The target was a germin-like protein from lamiids.

Target sequence: MYGLNTLGVSLVRADFEPKGLIPLHTHPRATELITVLEGTIYAGFLLPAENIFKSRLFSKILKPGDVFVVPQGLVHFQYNVGRTNATILASFNSQNSGFVMIPNIIFASDPPILDDVLAKGFQLNKKVIQQLRKKFA

Starting minibinder sequence: MLILFILRVKDKDGNLTYKQAILDSDDPNPDSEEYKEFMKNLKKYLDDKGYTLIAMVKIYADD

A model of the two together, with the target as the first chain:
């Protein structure tokens, strides 16, 4: 829907094969409204909890015609849990929502974050961190 | 128009991971030669790395 750049909305279509995943990501500058057109989508977002070491997952299995709202900036995902192709429309209250893929921003930064920082932060040994870097390189 | 491809793949060791690619095209029609060439090159990349494609997500975004 180009040509409406001053109206503050945008629209994205996503087509998912079975087991297709948009991994954990965020839209820093917009709230997202997801409408399922076809298939079955497991979608969810993570809320902070009062305990800073925990979070709450709000999730739903969405069928055609279902709507799901992801508040601005929250980490979330969409996953085709069906046996057929799925299609969603995602509406944003911004023409520049942003798209930040969480695993990529952590493991594929340039310059790289020191192994010791990631290993301690995730409570993993450095060998595992090095393997993760290679997967996202 | 941008098409973001999110590919769930199995690497040579049998581990699941994902890769991404972007096609930025004035005519992102799947029947176009540009799209077909892009998909051919993407398939070759996966084959050369020994990756098995498990699933694809295509995200059609306006810039």
């Amino acid at each position: 829907m180009y040509g409406l750049n001053t109206l503050g909305v945008s629209l994205v279509r996503a087509d998912f094969e079975p087991k297709g995943l948009i991994p954990l990501h965020t839209h820093p500058r917009a709230t997202e409204l997801i409408t399922v057109l076809e298939g079955t989508i497991y979608a969810g977002f993570l809320l902070p909890a009062e305990n800073i070491f925990k979070s709450r997952l709000f999730s739903k299995i969405l069928k055609p015609g279902d709507v799901f709202v992801v508040p601005q900036g929250l980490v979330h995902f969409q996953y085709n849990v069906g046996r057929t192709n799925a299609t969603i429309l995602a509406s944003f209250n911004s023409q520049n929502s942003g798209f930040v893929m969480i695993p990529n921003i952590i493991f594929a930064s340039d310059p790289p974050i020191l192994d010791d920082v990631l290993a301690k932060g995730f409570q993993l040994n450095k060998k595992v961190i090095q393997q993760l870097r290679k997967k996202f390189a | 128009m941008l098409i973001l491809f999110i590919l769930r793949v199995k690497d040579k060791d049998g581990n699941l991971t994902y890769k991404q690619a972007i096609l930025d095209s004035d005519d992102p029609n799947p029947d176009s030669e540009e799209y077909k060439e892009f998909m051919k090159n993407l398939k070759k990349y996966l084959d050369d790395k020994g990756y098995t494609l498990i699933a694809m997500v295509k995200i059609y975004a306006d810039d």

No experiments stand behind the structures or binding outcomes given here; all are computed predictions.

The first mutant combined L16E and E37A, which were predicted to make binding stronger. Binder position 16, on strand 2, only grazed target K135 as either leucine or glutamate, and position 37, in helix 1, had no lasting target contact in either form. An acidic side chain may suit the nearby lysine, but the contacts did not explain the gain. Both substitutions were carried forward.

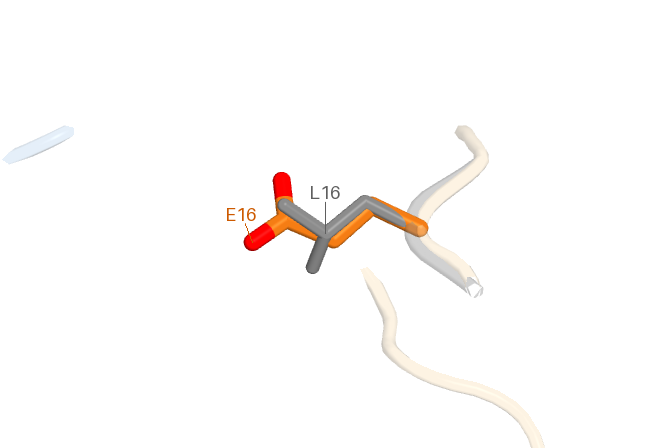
Binder substitution L16E, with the old side chain gray and the new one orange; target residues, blue in close-ups, are too distant to be drawn here. These views use one predicted model apiece and draw its polar contacts as dashes; only those that persist from model to model count as bonds in the text.

In the K58P/A61E mutant, predicted recognition of the target was far poorer. On binder strand 3, K58 had paired its backbone with that of target D15, while A61 had only brushed target V12. The mutant could not be placed reliably on the target. Proline lacks an amide hydrogen and fits β-strands poorly, so it plausibly disrupted the pairing.

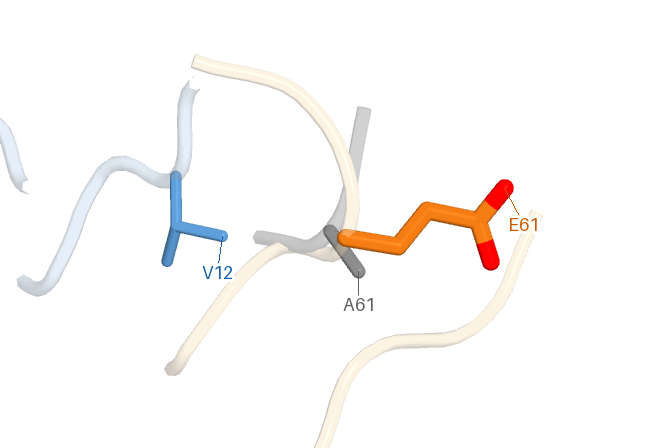
Binder substitution A61E near target V12, with the mutant laid onto the earlier design's pose.

For the R8K/I59V mutant, modelled binding deteriorated. Binder R8, on strand 1, had hydrogen-bonded to target Y79 and the backbone of target K19, and lysine made neither bond. Binder I59 had rested against target I22, which the shorter valine scarcely reached. Either substitution could have been responsible.

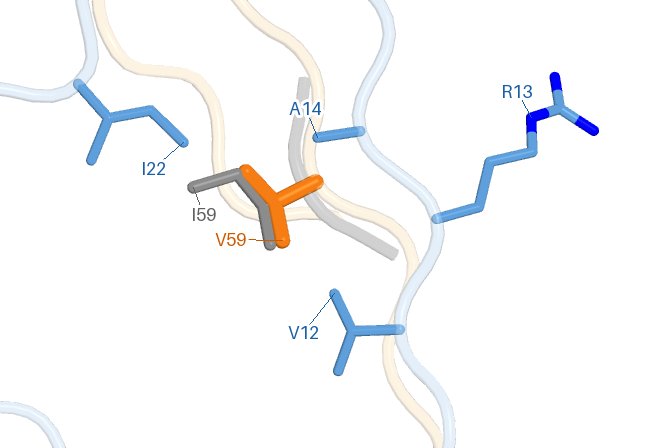
Binder substitution I59V with target V12, R13, A14 and I22.

Compared with the best design so far, K19M/M56F was predicted to be a much weaker binder. Methionine at binder position 19, on strand 2, gave up the lysine's hydrogen bond to the backbone of target K135. On strand 3, F56 preserved the backbone pairing with target E17 and added packing against it. That packing apparently did not offset the losses, which included contact between binder Y18 and target F136.

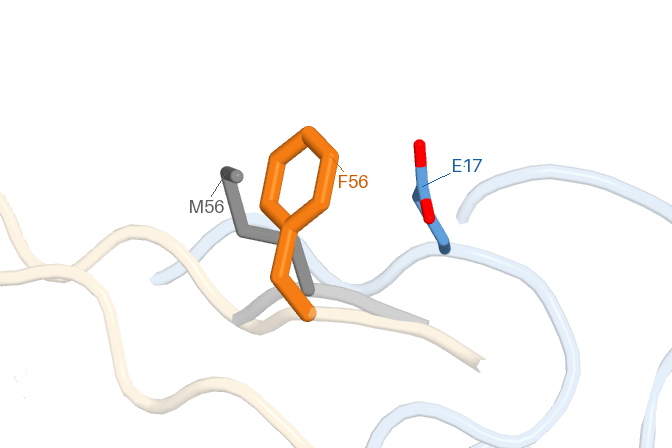
Binder substitution M56F beside target E17.

After K19W and M56K, computed binding moved downward. Binder K56 formed a salt bridge with target E17 and retained the backbone pairing, but W19 had no stable target contact. As in the preceding mutant, the bond to target K135 disappeared, suggesting a shared cost of removing binder K19, although position 56 changed both times too.

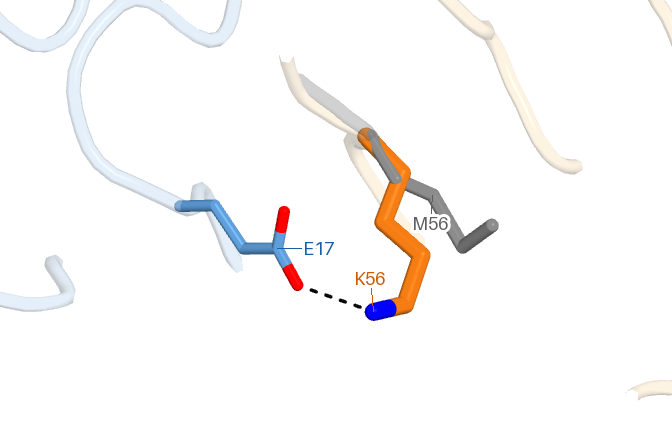
Binder substitution M56K beside target E17.

Together, E16S and Y18K were predicted to make binding weaker. Binder Y18, on strand 2, had lain against target P23, M101, N104 and F136 and hydrogen-bonded to N104. Lysine kept only the P23 contact and the hydrogen bond. Binder S16 gained a backbone hydrogen bond to target K135, but binder R8 and K19 lost their hydrogen bonds to the target, so the cost may have arisen beyond the missing ring.

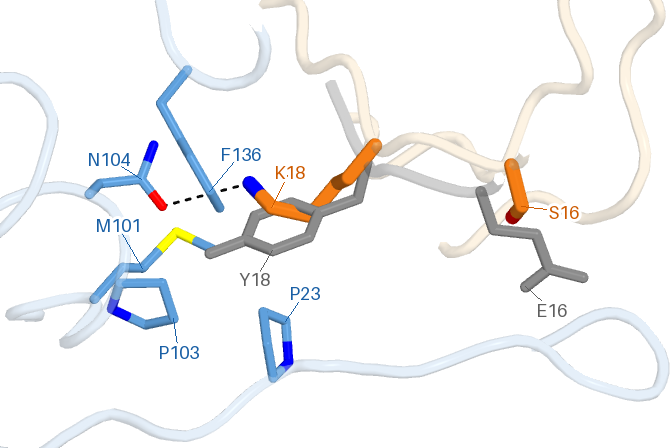
Binder substitutions Y18K and E16S with target P23, M101, P103, N104 and F136.

In the L4R/D63T mutant, predicted recognition was essentially intact. Arginine at binder position 4, on strand 1, leaned on target F99 as leucine had, presumably through its aliphatic stem. The binder's terminal residue lost only a glancing contact with target N5. Some contacts elsewhere loosened without evident cost, and neither substitution was kept.

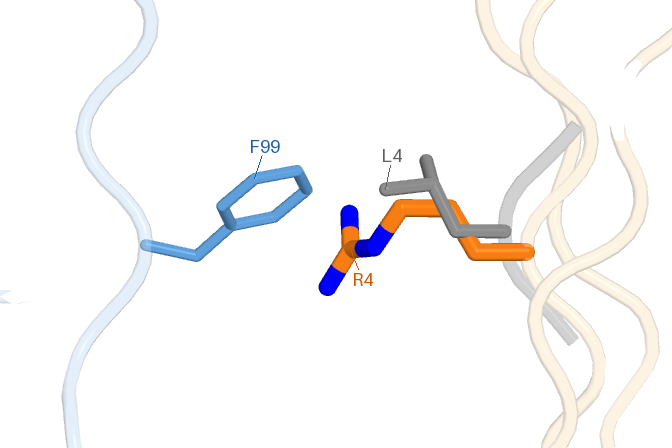
Binder substitution L4R beside target F99.

For K58Y/I59Y, modelled binding deteriorated sharply. Binder Y58 maintained the backbone pairing with target D15 and added contacts with D15 and E17, while binder Y59 reached beyond target I22 to V12 and F99. These richer contacts did not explain the result. Adjacent bulky rings may have been difficult to accommodate along the paired strand.

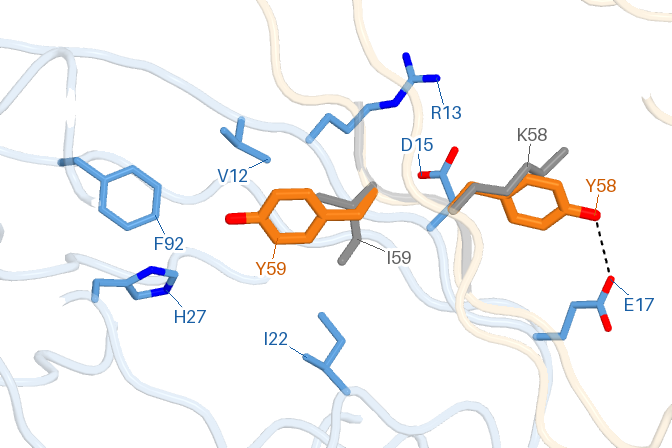
Binder substitutions I59Y and K58Y with target V12, R13, D15, E17, I22, H27 and F92.

The I6D/R8L mutant was predicted to be a far weaker binder than the best design so far. Binder I6, on strand 1, had covered target I22 and P23, whereas aspartate only skimmed that patch. Binder L8 lay against target K19 but could not reproduce the arginine's hydrogen bonds. Placing a carboxylate against a nonpolar surface probably contributed, since it sheds water without gaining a polar partner.

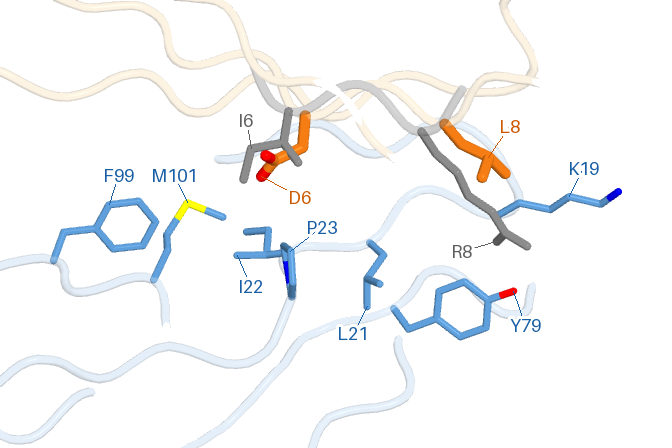
Binder substitutions I6D and R8L with target K19, L21, I22, P23, Y79, F99 and M101.

After I59Y and Y60P, computed binding fell steeply. Binder I59 had contacted target I22, and binder Y60 had paired its backbone with target R13 while lying against R13 and D15. No dependable bound arrangement emerged for the mutant. Proline again replaced a backbone-paired residue and probably broke the pairing, though I59Y may have added to the damage.

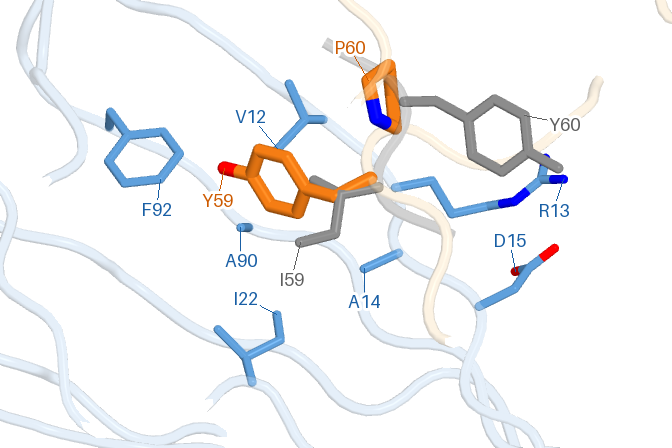
Binder substitutions I59Y and Y60P with target residues including V12, R13, D15 and I22.

E16Y with Y18S was predicted to leave binding about the same. Serine gave up the packing and hydrogen bond of binder Y18, while binder Y16 gained a backbone hydrogen bond to target K135. The contacts did not readily explain this tolerance. Unlike in E16S/Y18K, however, binder K19 kept its bond to the target backbone, which may have helped. The pair was not adopted.

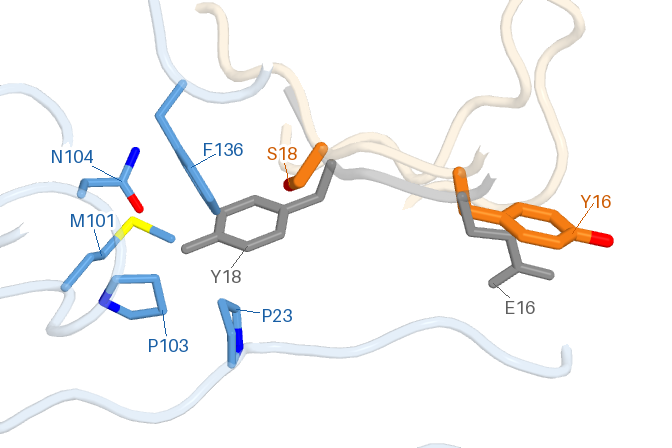
Binder substitutions Y18S and E16Y with target P23, M101, P103, N104 and F136.

In the I6L/K19Y mutant, predicted recognition was poorer. Leucine at binder position 6 still met target I22 but exchanged P23 for M101. Binder Y19, like methionine and tryptophan before it, lost the bond to target K135 and found no lasting replacement. This again pointed to a role for the lysine, without excluding a cost from I6L.

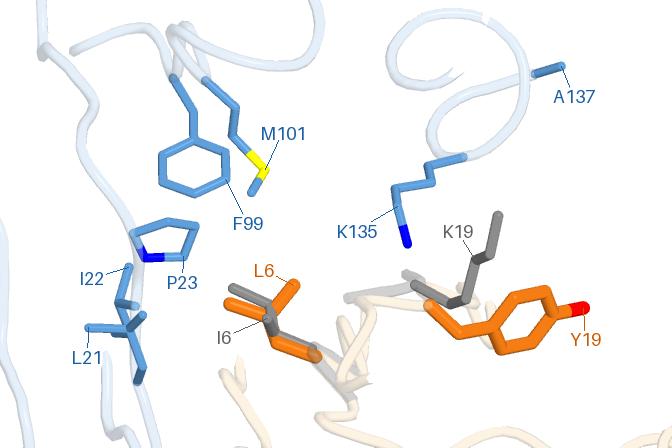
Binder substitutions I6L and K19Y with target residues including I22, P23, M101 and K135.

For R8Q/M56E, modelled binding improved. Binder Q8 traded the arginine's hydrogen bonds to target K19 and Y79 for a bond to the backbone of target L21. Binder E56 retained the backbone pairing with target E17 and packed against it, despite bringing like charges together. The new contacts may have outweighed that repulsion, but neither substitution was tested alone. Both were carried forward.

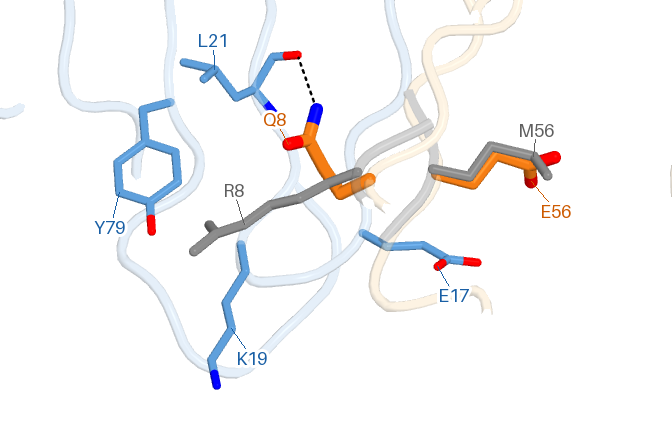
Binder substitutions M56E and R8Q with target E17, K19, L21 and Y79.

Relative to this new best design so far, V57T/I59S was predicted to be a weaker binder. Binder V57 had nestled among target F16, G20, L21 and I22. Threonine hydrogen-bonded to the L21 backbone but packed only against F16 and I22, and binder S59 lost contact with I22. This hydrophobic part of the target seemed better served by nonpolar side chains than by hydroxyl groups.

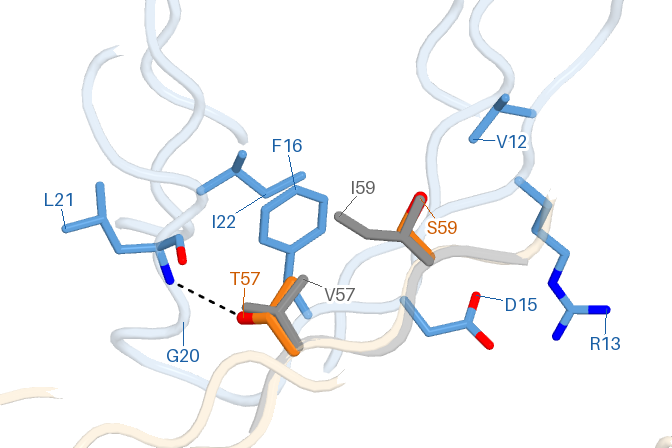
Binder substitutions V57T and I59S with target residues including F16, G20, L21 and I22.

After I6E and Y18F, computed binding dropped far below that of the best design so far. Binder E6 still met target P23 but no longer I22. Binder F18, lacking the hydroxyl, lost the hydrogen bond to target N104 and packed only against L21 and P23. Because an earlier mutant had tolerated losing Y18, the acid at position 6 was the likelier cause, echoing I6D.

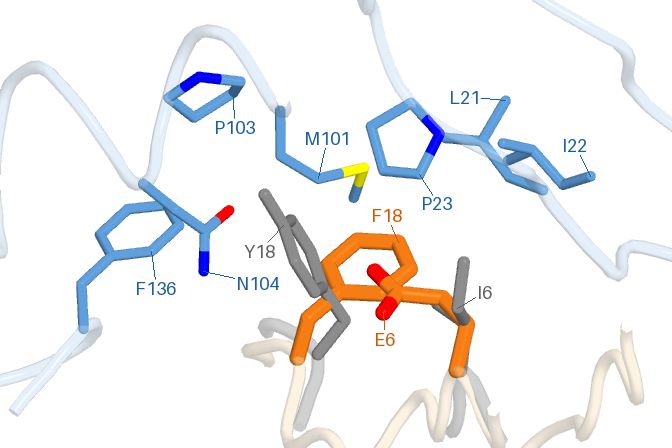
Binder substitutions Y18F and I6E with target L21, I22, P23, M101, P103, N104 and F136.

L4M and Y60S were predicted to make no appreciable difference to binding. Binder M4 maintained the contact with target F99. Binder S60 lost the ring's packing against target R13 and D15 but preserved the backbone pairing with R13, suggesting that the backbone mattered more here than the side chain. Neither substitution was retained.

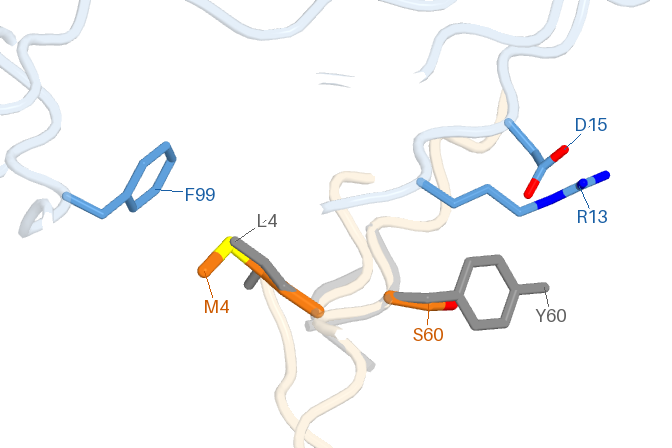
Binder substitutions Y60S and L4M with target R13, D15 and F99.

In the Q8N/Y18W mutant, predicted recognition was poorer. The shorter amide at binder position 8 no longer bonded to the backbone of target L21. Binder W18 lay against target P23, P103 and F136, but target N104 lost its hydrogen bonds to both binder position 18 and binder Q20. The shortened amide, the larger ring or both may have unsettled these polar contacts.

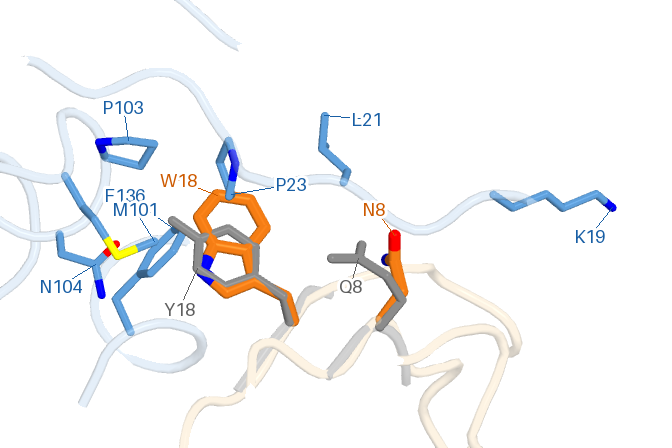
Binder substitutions Y18W and Q8N with target K19, L21, P23, M101, P103, N104 and F136.

For T17S/Y60F, modelled binding improved. On binder strand 2, S17 settled against target K135, which threonine had only grazed, and binder E16 gained a backbone hydrogen bond to the same residue. Binder F60 kept its pairing and packing with target R13 but no longer packed against D15, and binder Q8 lost its bond to target L21. A closer fit at K135 was a plausible explanation, though the substitutions were not separated. Both were carried forward.

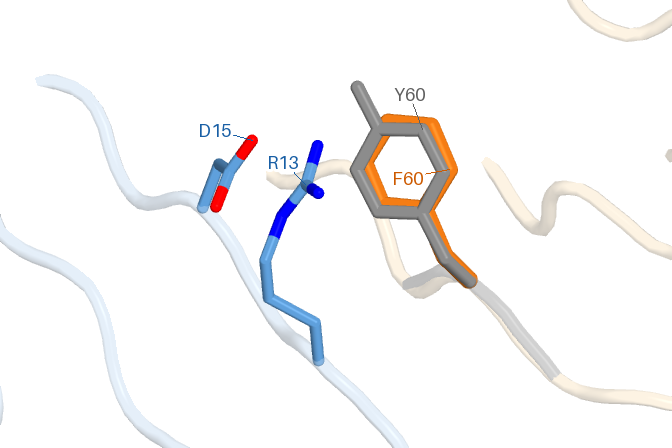
Binder substitution Y60F with target R13 and D15.

The L4W/Q8E mutant was predicted to be a much weaker binder than the best design so far. Tryptophan at binder position 4 lost the contact with target F99 that leucine, arginine and methionine had all made. Binder E8 only brushed target K19, replacing a glutamine that by then had no stable contact. Binder I6 also lost its packing against target P23, and binder Y18 its M101 packing and N104 hydrogen bond, suggesting that the bulky ring or the new charge had shifted the binder's sheet.

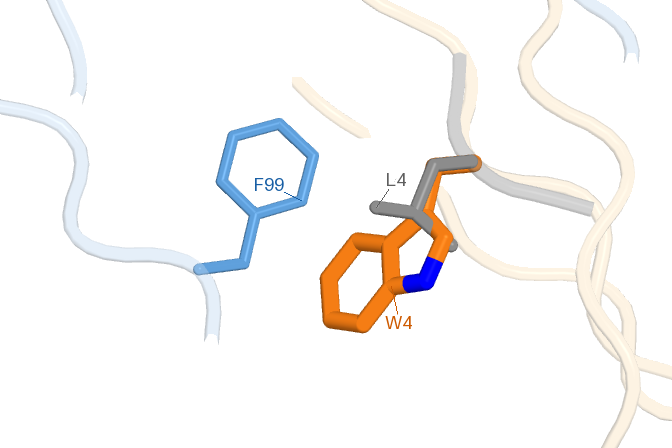
Binder substitution L4W near target F99.

The best design overall was the T17S/Y60F mutant, which differed from the start by R8Q, L16E, T17S, E37A, M56E and Y60F. It was predicted to bind far better than the starting design, and its interface was modelled with confidence.

Final minibinder sequence: MLILFILQVKDKDGNESYKQAILDSDDPNPDSEEYKAFMKNLKKYLDDKGYTLIAEVKIFADD

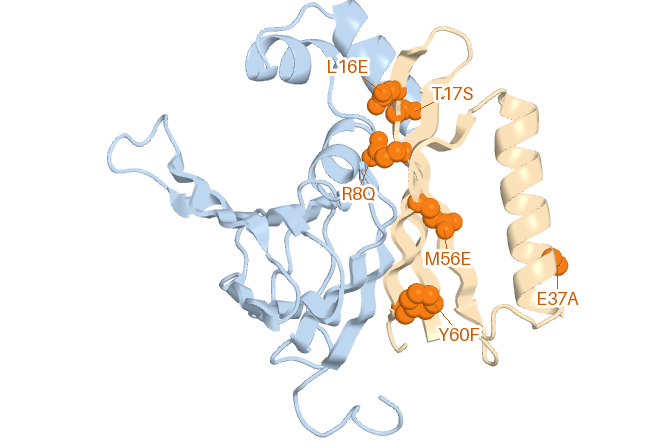
The whole final complex, with the target pale blue, the binder pale orange and the side chains that differ from the start shown as orange spheres.

Overall, the predictions favored a binder whose strand 3 paired through the backbones of positions 56, 58 and 60 with target E17, D15 and R13. Beside that pairing, they favored medium-sized, branched nonpolar side chains at binder positions 6, 57 and 59 around target I22, and a flexible side chain with an aliphatic stretch at position 4 against target F99. On strand 2, the preferred arrangement had binder E16, S17 and K19 engaging target K135, with binder Y18 and Q20 hydrogen-bonding to target N104, although serine could replace Y18 when accompanied by E16Y. Glutamine at binder position 8 with glutamate at 56, and phenylalanine at 60 with serine at 17, were favored as pairs.

The predictions disfavored mutants with proline in the paired strand, an acid at binder position 6, a smaller or aromatic residue at 59, tryptophan at 4, or a large hydrophobic residue in place of binder K19. Because every mutant carried two substitutions, these preferences remained inferences, firmest where they recurred. Added contacts, even a salt bridge, did not by themselves ensure stronger predicted binding.